User: The target is a metal-sulfur cluster assembly factor from Gemmatimonadota, and the binder is a 67-residue minibinder.

Target sequence: MPHASGGRDRWSEPLPERPDDGDAALRAALDEVLDPELPISVMELGLVYGVAFRDGTASVDLTFTATACPCMDFIKQDVRDRIAMEPWVNSVEINEVWDPPWTTARISEAGRGKLKALGVGA

Starting binder: PPVSSPEAYRRLFAEALPRVRAAAATGDERAFRRLYREYRARFAPDYEDYLLSKFRILWEVIYIASQ

Backbone model:
């Protein structure tokens, strides 16, 4: 593997600091991860029951709209990939949680707005 | 070898989406239930609850919003 230091003329720039609120930074990152069928994020769909950043580890409590989700691995991988892009995260832990069961009540107002726009644009 | 399960289901959902939206937008529960039964027959039985969860999202969010 070549060491690509030539395009790094930013050595004089300060290194990115850890965020003051790692949990909030994780939630913001997860809001960029889309559901594979619906045009809303996993956060907007209410699939993220919890996040925690501790000692360099990002922990995500993740659920699904049903227990036999054929896209489960896609969603887990997308979540992992997005969080791993953060330079202050050393490892990612995805915890499947099923209690309480997911319901449509968990869809955020932002998510509902996006889904509502689908109905208007038909 | 069988086609990737998630890929096949995503294609079927993409086909179903505008039809379920239309039923939900008009509040036509009979059409919605007919569509659900039509697509359930095309999905593997193990994924029935998953299909229902996505159809219910579209019904509840679009229909209620159109009220």
């Amino acid at each position: 593997m070549p060491h690509a230091s030539g395009g790094r003329d930013r050595w004089s720039e300060p290194l990115p600091e850890r965020p003051d609120d790692g949990d909030a930074a994780l939630r913001a990152a997860l809001d960029e991860v889309l559901d594979p069928e619906l045009p809303i994020s996993v956060m907007e769909l209410g699939l993220v029951y919890g996040v925690a950043f501790r000692d360099g580890t990002a922990s995500v409590d993740l659920t699904f709209t049903a227990t036999a989700c054929p896209c489960m691995d896609f969603i887990k991988q997308d979540v992992r990939d997005r969080i791993a892009m953060e330079p202050w995260v050393n490892s990612v832990e995805i915890n499947e949680v099923w209690d309480p069961p997911w319901t449509t009540a968990r869809i955020s107002e932002a998510g509902r707005g996006k889904l509502k726009a689908l109905g208007v644009g038909a | 070898p069988p086609v990737s399960s998630p890929e096949a289901y995503r294609r079927l959902f993409a086909e179903a989406l505008p039809r379920v939206r239309a039923a939900a937008a008009t509040g036509d529960e009979r059409a919605f239930r007919r569509l659900y039964r039509e697509y359930r027959a095309r999905f593997a039985p193990d994924y029935e609850d998953y299909l229902l969860s996505k159809f219910r999202i579209l019904w509840e969010v679009i229909y209620i919003a159109s009220q």

What does the site look like?

Expert: Target loops supply an acidic stretch with Asp35 and Glu37, the hydrophobic Leu38, and a largely nonpolar patch from Thr65 to Cys71. A helical region adds Leu115 and Leu118 alongside the basic Arg112 and Lys116. The binder faces this surface with helices 1 and 3.

Every structure and binding outcome here is computed, not measured. Each candidate is built on and compared with the template, the best design so far.

User: What does Thr26→Arg do in binder helix 1?

Expert: It is predicted to boost binding, and this candidate becomes the template. Neither threonine nor arginine keeps up a contact with the target here, so the contacts leave the gain unexplained.

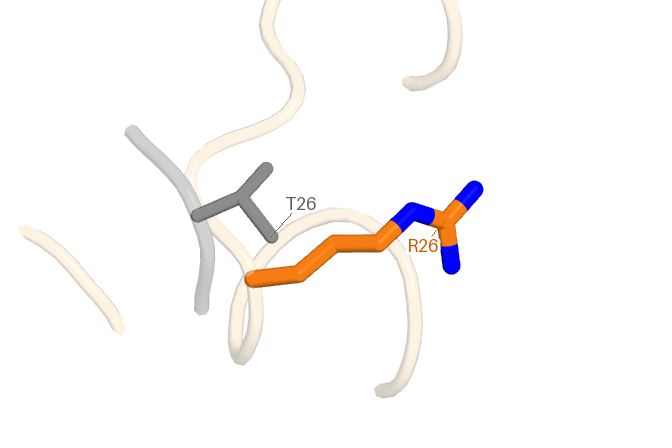
Thr26→Arg, with the old side chain gray and the new one orange; target residues, blue in close-ups, are too distant to appear here. In every panel, a dashed line is a polar contact in that particular model; the description keeps to bonds found in a majority of the models.

User: And Asp46→Glu, in helix 3?

Expert: Predicted binding is about the same, so the template stays. Both acids only graze target Ala68. Glutamate offers the same charge with a longer reach, but finds no new partner.

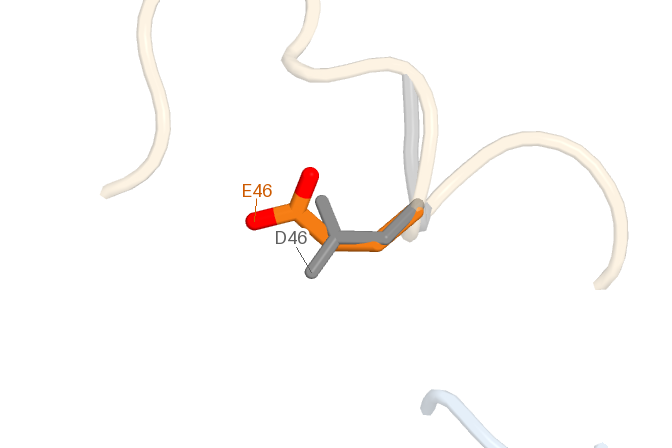
Asp46→Glu, with no target residue near enough to draw.

User: How does Tyr50→Val fare?

Expert: The modelled interaction hardly changes, and the mutation is not kept. Binder Tyr50 hydrogen-bonds to target Glu37 and also lies against target Ala66, Cys69 and Pro70. Valine reaches only Cys69, while neighboring contacts shift. Despite its many partners, the tyrosine appears replaceable.

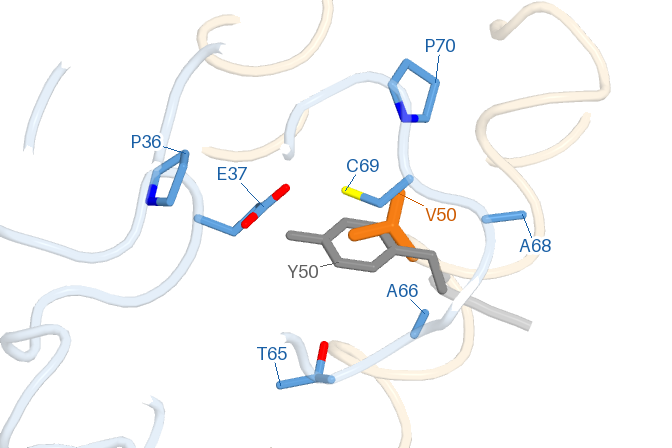
Tyr50→Val beside target Glu37, Ala66, Cys69 and Pro70.

User: What about Ser53→Lys, a turn further along helix 3?

Expert: It is predicted to destabilize the complex severely and is dropped. Binder Ser53 sits against target Thr65 and hydrogen-bonds to it. With lysine, the binder cannot be placed reliably, so its new contacts are unknown. A long, charged side chain may simply not fit this spot.

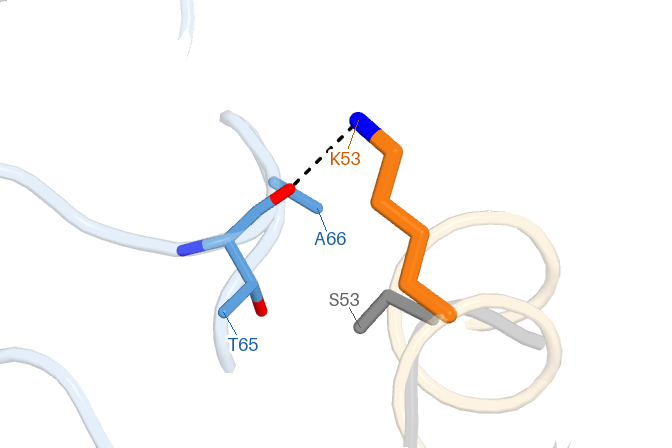
Ser53→Lys with target Thr65 and Ala66.

User: Back in helix 1, what happens with Ala22→Met?

Expert: Binding is predicted to stay level, leaving the template as it is. The alanine brushes target Ala122, and methionine makes no lasting contact, so its extra hydrophobic surface seems to go unused.

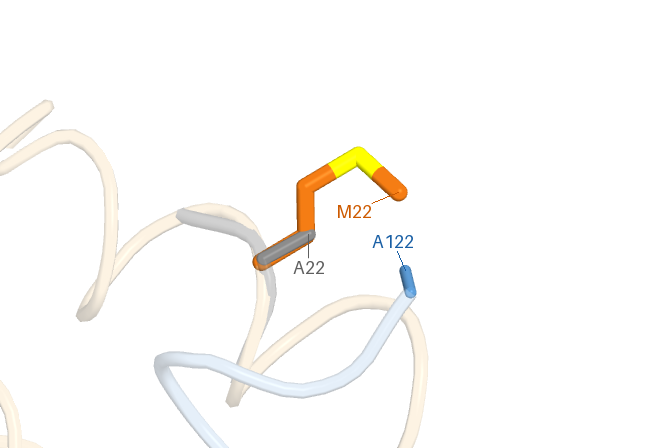
Ala22→Met near target Ala122.

User: And Tyr9→Arg?

Expert: This candidate is predicted to bind far more weakly, so tyrosine stays. Its ring rests on target Glu37 and Pro70. Arginine forms a salt bridge with Glu37 but gives up Pro70, while binder Pro6 and Arg10 lose touch with target Pro70 and Cys71, respectively. The new charge pair apparently cannot make up for the packing lost along this loop.

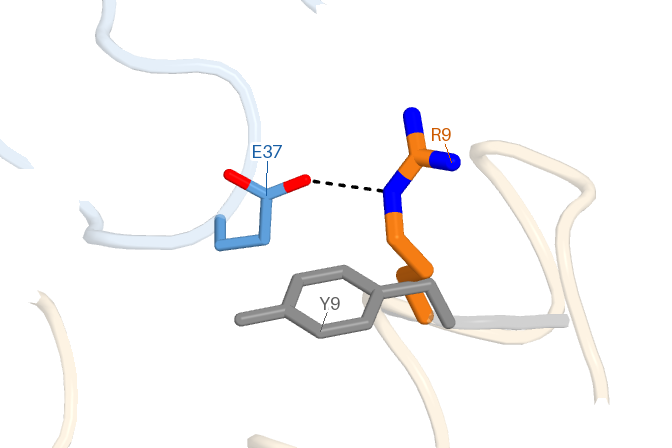
Tyr9→Arg with target Glu37, the old binder overlaid on the new pose.

User: What do Ala22→Arg and Ala65→Glu do together?

Expert: The modelled interaction gets much stronger, and both enter the template. Each alanine only skimmed the target. Now binder Arg22 rests against target Ala122, and binder Glu65, near the end of helix 3, forms salt bridges with target Arg112 and Lys116. An acid facing two basic side chains is a plausible source of the gain, though this pair does not separate the contributions.

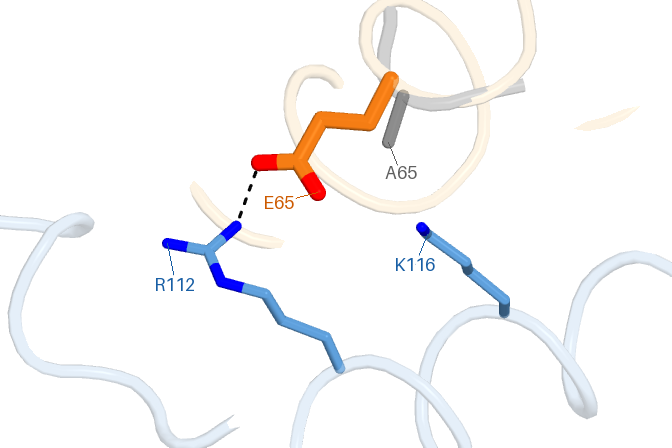
Ala65→Glu with target Arg112 and Lys116.

User: How about Asp46→Glu with Tyr50→Asp?

Expert: Predicted binding is essentially unchanged, and neither is kept. Binder Asp50 loses the tyrosine's hydrogen bond and puts a negative charge near target Glu37, though it still touches target Cys69. Binder Glu46 moves from grazing target Ala68 to lying against Pro70. That might offset some repulsion, or position 50 may just be tolerant.

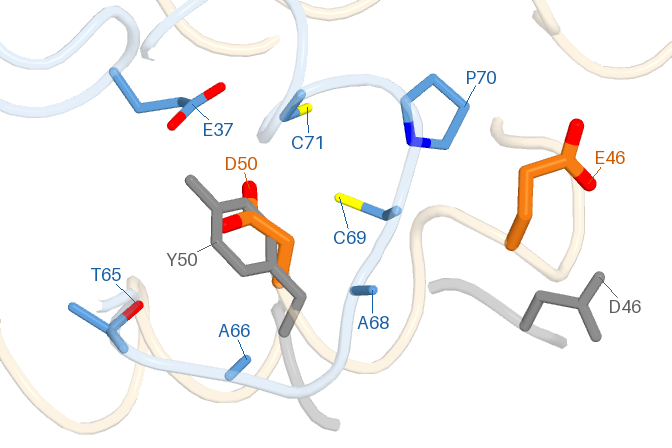
Tyr50→Asp and Asp46→Glu with target Glu37, Ala68, Cys69 and Pro70.

User: What comes of Arg10→Met, Leu17→Met and Arg22→Leu?

Expert: The complex is predicted to be about as stable as before, so the template stands. Binder Met10 covers target Pro36, Cys71 and Phe74 as arginine did, binder Leu22 still meets target Ala122, and position 17 remains peripheral. This suggests that both arginines serve through their hydrocarbon stems more than their charges.

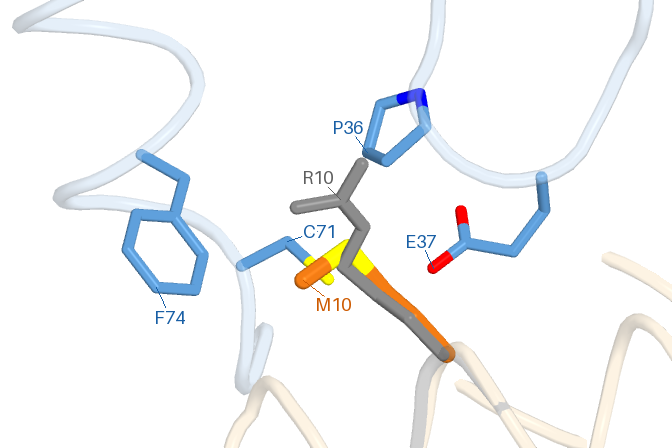
Arg10→Met among target Pro36, Glu37, Cys71 and Phe74.

User: And Glu60→Ser with Glu65→Arg?

Expert: They are predicted to diminish binding sharply, and both glutamates stay. In the template, Glu60 hydrogen-bonds to target Thr104 and Glu65 pairs with target Arg112 and Lys116. The candidate has no dependable bound arrangement. Repulsion between binder Arg65 and that basic patch is a likely cause, but shortening residue 60 may matter too.

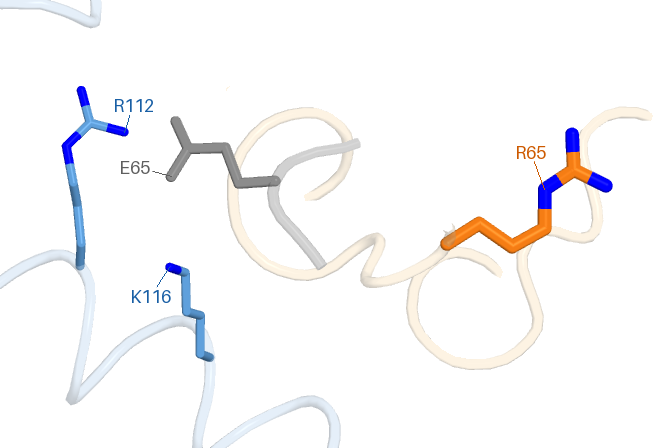
Glu65→Arg with target Arg112 and Lys116, the candidate overlaid on the template's pose.

User: What does Tyr9→Ile do?

Expert: The modelled interaction gets weaker, and the mutation is set aside. Binder Tyr9 lies against target Glu37, Pro70 and Cys71 in this template, whereas isoleucine scarcely reaches Glu37. With arginine also falling short, the position seems to need the ring's shape and reach, beyond hydrophobicity alone.

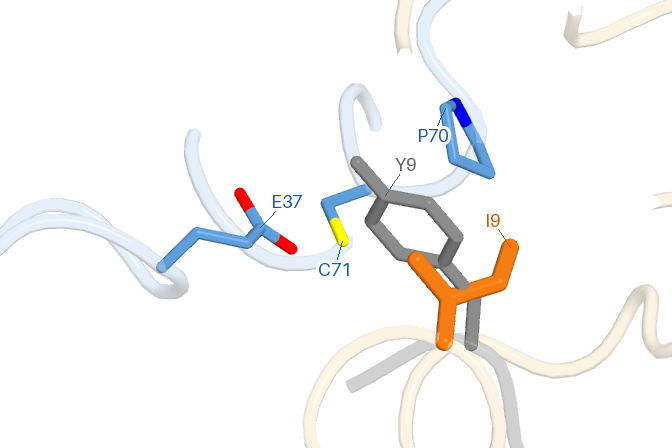
Tyr9→Ile with target Glu37, Pro70 and Cys71.

User: And Arg21→Val, further along helix 1?

Expert: This candidate is predicted to bind more tightly and takes over as the template. Valine keeps the contact with target Leu118 but loses arginine's hydrogen bond to that residue's backbone. Elsewhere, binder Lys54 gains packing against target Glu37. A compact nonpolar side chain may suit the leucine better and cost less to immobilize, although the contacts do not settle the reason.

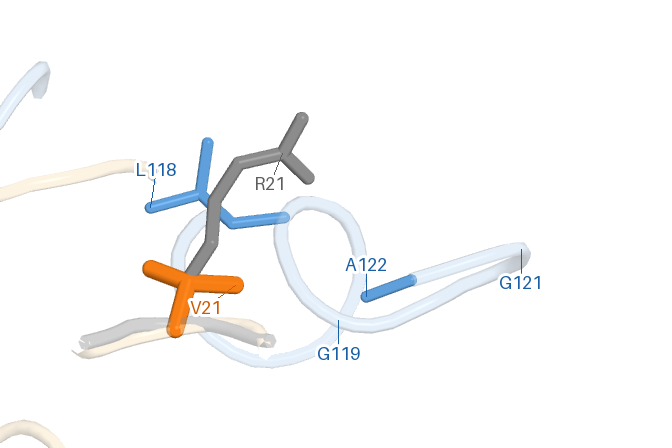
Arg21→Val beside target Leu118, Gly119, Gly121 and Ala122.

User: How do Tyr50→Ile and Ile57→His fare?

Expert: They are predicted to destabilize the complex greatly, so neither carries forward. No trustworthy placement of the binder emerges. Binder Ile57 normally nestles among target Leu38, Trp102 and Ile107, a hydrophobic cluster poorly suited to polar histidine. Since losing binder Tyr50's hydrogen bond to target Glu37 was tolerated with valine, position 57 is the likelier cause, though it is not tested alone.

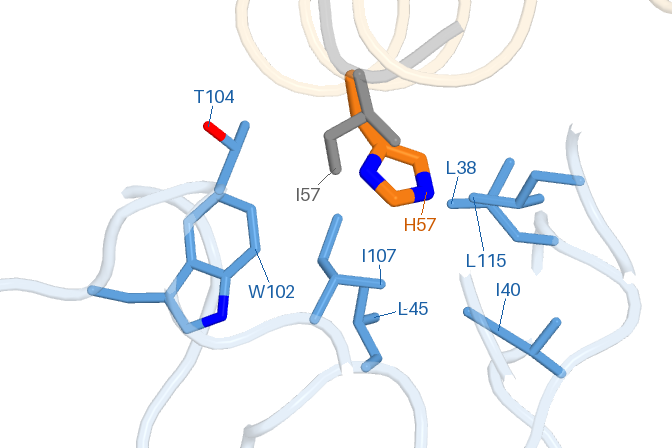
Ile57→His with target Leu38, Trp102 and Ile107, the candidate overlaid on the template's pose.

User: What about Phe43→Leu, Asp46→Val and Tyr50→His?

Expert: Together they are predicted to stabilize the complex, and all three join the template. Binder His50 keeps the hydrogen bond to target Glu37 and the packing against Cys69 and Pro70, without reaching Ala66. Binder loop residue 43 still has no settled contact, and residue 46 still only grazes target Ala68.

Nearby, binder Tyr9 gains a hydrogen bond to target Glu37, while binder Phe13 and Tyr47 pick up target Leu38 and Ala68, respectively. The gain may reflect this adjusted fit, but no single mutation can take the credit.

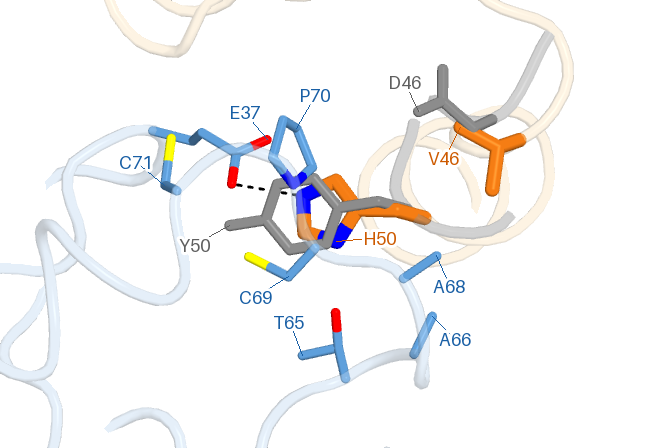
Tyr50→His and Asp46→Val with target Glu37, Ala68, Cys69 and Pro70.

User: And Ser53→Thr with Ile57→Val?

Expert: The modelled interaction holds steady, so the template is retained. Binder Thr53 loses serine's hydrogen bond to target Thr65 but touches both Thr65 and Trp102. Binder Val57 meets the same hydrophobic cluster as isoleucine. Modest changes that preserve each side chain's character appear acceptable here.

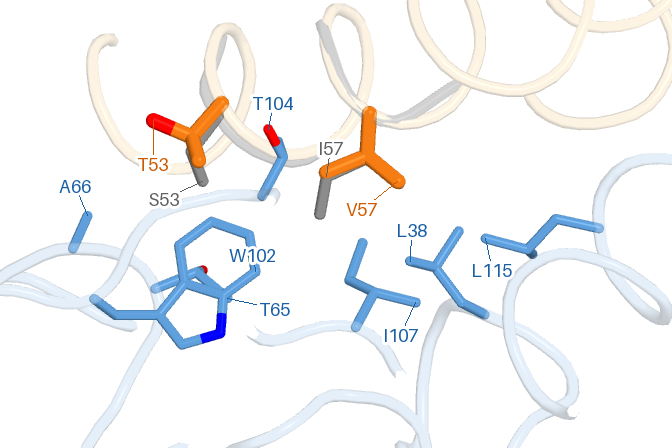
Ile57→Val and Ser53→Thr with target Leu38, Thr65, Trp102 and Ile107.

User: What happens with Arg10→Glu and Leu58→Phe?

Expert: The candidate is predicted to bind much more weakly and is discarded. In the template, Arg10 lies across target Pro36, Cys71 and Phe74, and Leu58 meets target Leu38. How the mutant sits is uncertain. Phenylalanine could crowd Leu38, and glutamate could be unwelcome on a nonpolar patch beside the target's acidic loop; either or both may be responsible.

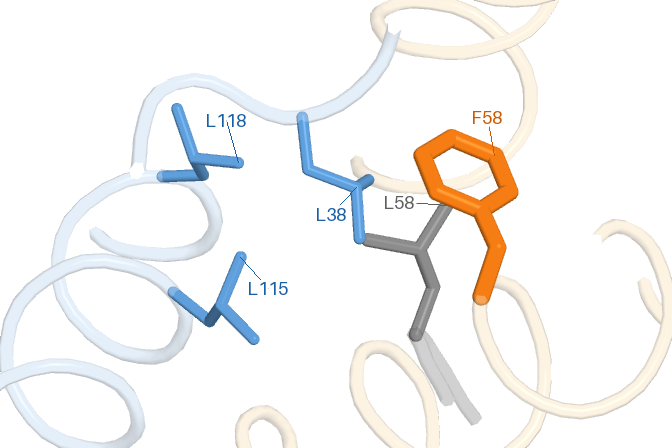
Leu58→Phe with target Leu38, Leu115 and Leu118, the candidate overlaid on the template's pose.

User: How about Phe13→Lys, Leu17→Phe and Ala25→Met, all in helix 1?

Expert: The modelled interaction gets far weaker, and none is adopted. Binder Lys13 trades phenylalanine's contact with target Leu38 for a salt bridge to Glu37 and a hydrogen bond to the Pro36 backbone. Binder Phe17 presses on target Glu37 and Leu38, which leucine only brushed, and binder Met25 leaves target Gly119 to skim Lys116.

Meanwhile, binder Tyr9 loses target Pro70 and Cys71, and binder Arg10 loses target Pro36. As with Tyr9→Arg, new polar contacts seem to come at the expense of more valuable packing.

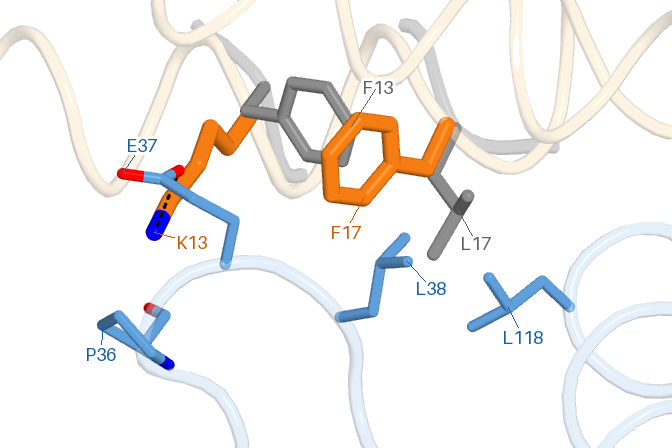
Phe13→Lys and Leu17→Phe with target Pro36, Glu37, Leu38 and Leu118, the old binder overlaid on the new pose.

User: And Tyr47→Pro, Ser53→Thr and Ile62→Leu?

Expert: This set is predicted to diminish binding greatly, so the template is unchanged. Binder Tyr47 spans target Ala68, Cys69 and Pro70, while proline retains only Ala68 and may disturb helix 3. Binder Thr53 again swaps a hydrogen bond for contact with target Trp102, and binder Leu62 settles against target Lys116, which isoleucine only grazed. Threonine was tolerated earlier, making proline the main suspect, though Leu62 cannot be excluded.

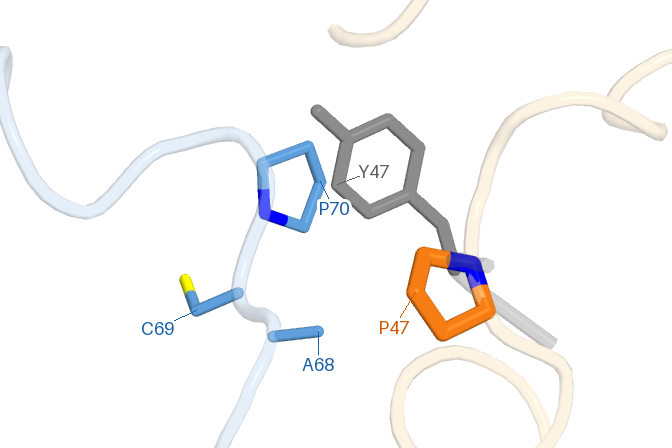
Tyr47→Pro beside target Ala68, Cys69 and Pro70.

User: What do Phe13→Leu, His50→Asp and Glu65→Asn do?

Expert: They are predicted to destabilize the complex substantially and are not kept. Binder Leu13 no longer reaches target Leu38, and binder Asn65 loses the salt bridges to target Arg112 and Lys116. Binder Asp50 replaces a hydrogen bond to target Glu37 with a nearby like charge. Binder Tyr9 also loses its hydrogen bond to Glu37 and its packing on target Pro70 and Cys71. Aspartate at 50 was tolerated in an earlier pairing, so repulsion alone is a doubtful explanation; several losses probably add up.

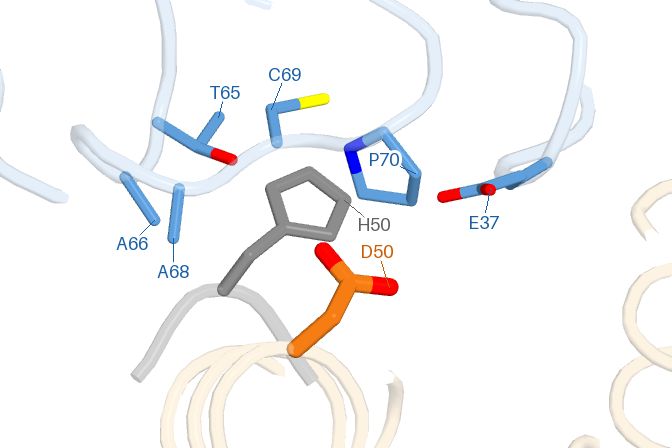
His50→Asp with target Glu37, Cys69 and Pro70.

User: Which candidate is best overall?

Expert: The one combining Arg21→Val, Ala22→Arg, Thr26→Arg, Phe43→Leu, Asp46→Val, Tyr50→His and Ala65→Glu. It is predicted to bind far more tightly than the starting binder, and its interface is modelled with confidence.

Its sequence: PPVSSPEAYRRLFAEALPRVVRAAARGDERAFRRLYREYRARLAPVYEDHLLSKFRILWEVIYIESQ

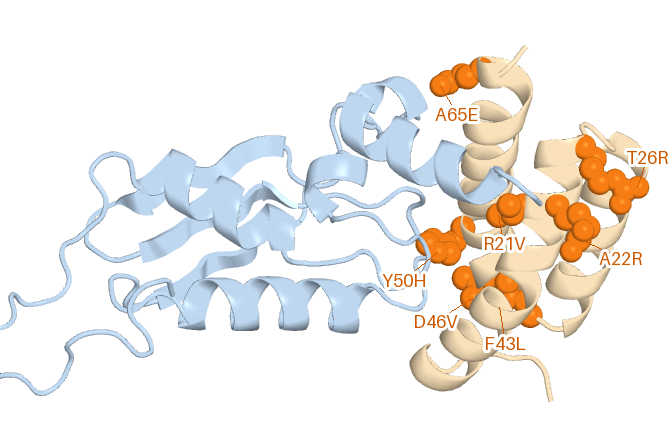
The whole final complex, with the target pale blue, the binder pale orange and side chains that differ from the start as orange spheres.

User: So what does this target want from a binder?

Expert: The predictions favor aromatic side chains at binder positions 9, 13 and 47, covering the target loops around Glu37, Leu38 and Pro70. The evidence is most direct for Tyr9. Along binder helix 3, they favor a small residue at 53 facing target Thr65, and aliphatic residues at 57 and 58 against target Leu38.

Around that packing, the favored design has Glu65 facing target Arg112 and Lys116, Glu60 bonding to target Thr104, and His50 bonding to target Glu37, although position 50 accepts several side chains. Valine is preferred to arginine at 21, and arginine to threonine at 26. Binder Lys54, paired with target Asp35 and Glu37, and binder Val61, against target Leu115, also belong to the interface but are never varied.

The predictions argue against lysine at 53 and against trading ring packing for a salt bridge to target Glu37. Less certainly, because these mutations come in combinations, they suggest avoiding an acid at 10, proline at 47, a polar residue at 57, extra bulk at 58 and a positive charge at 65.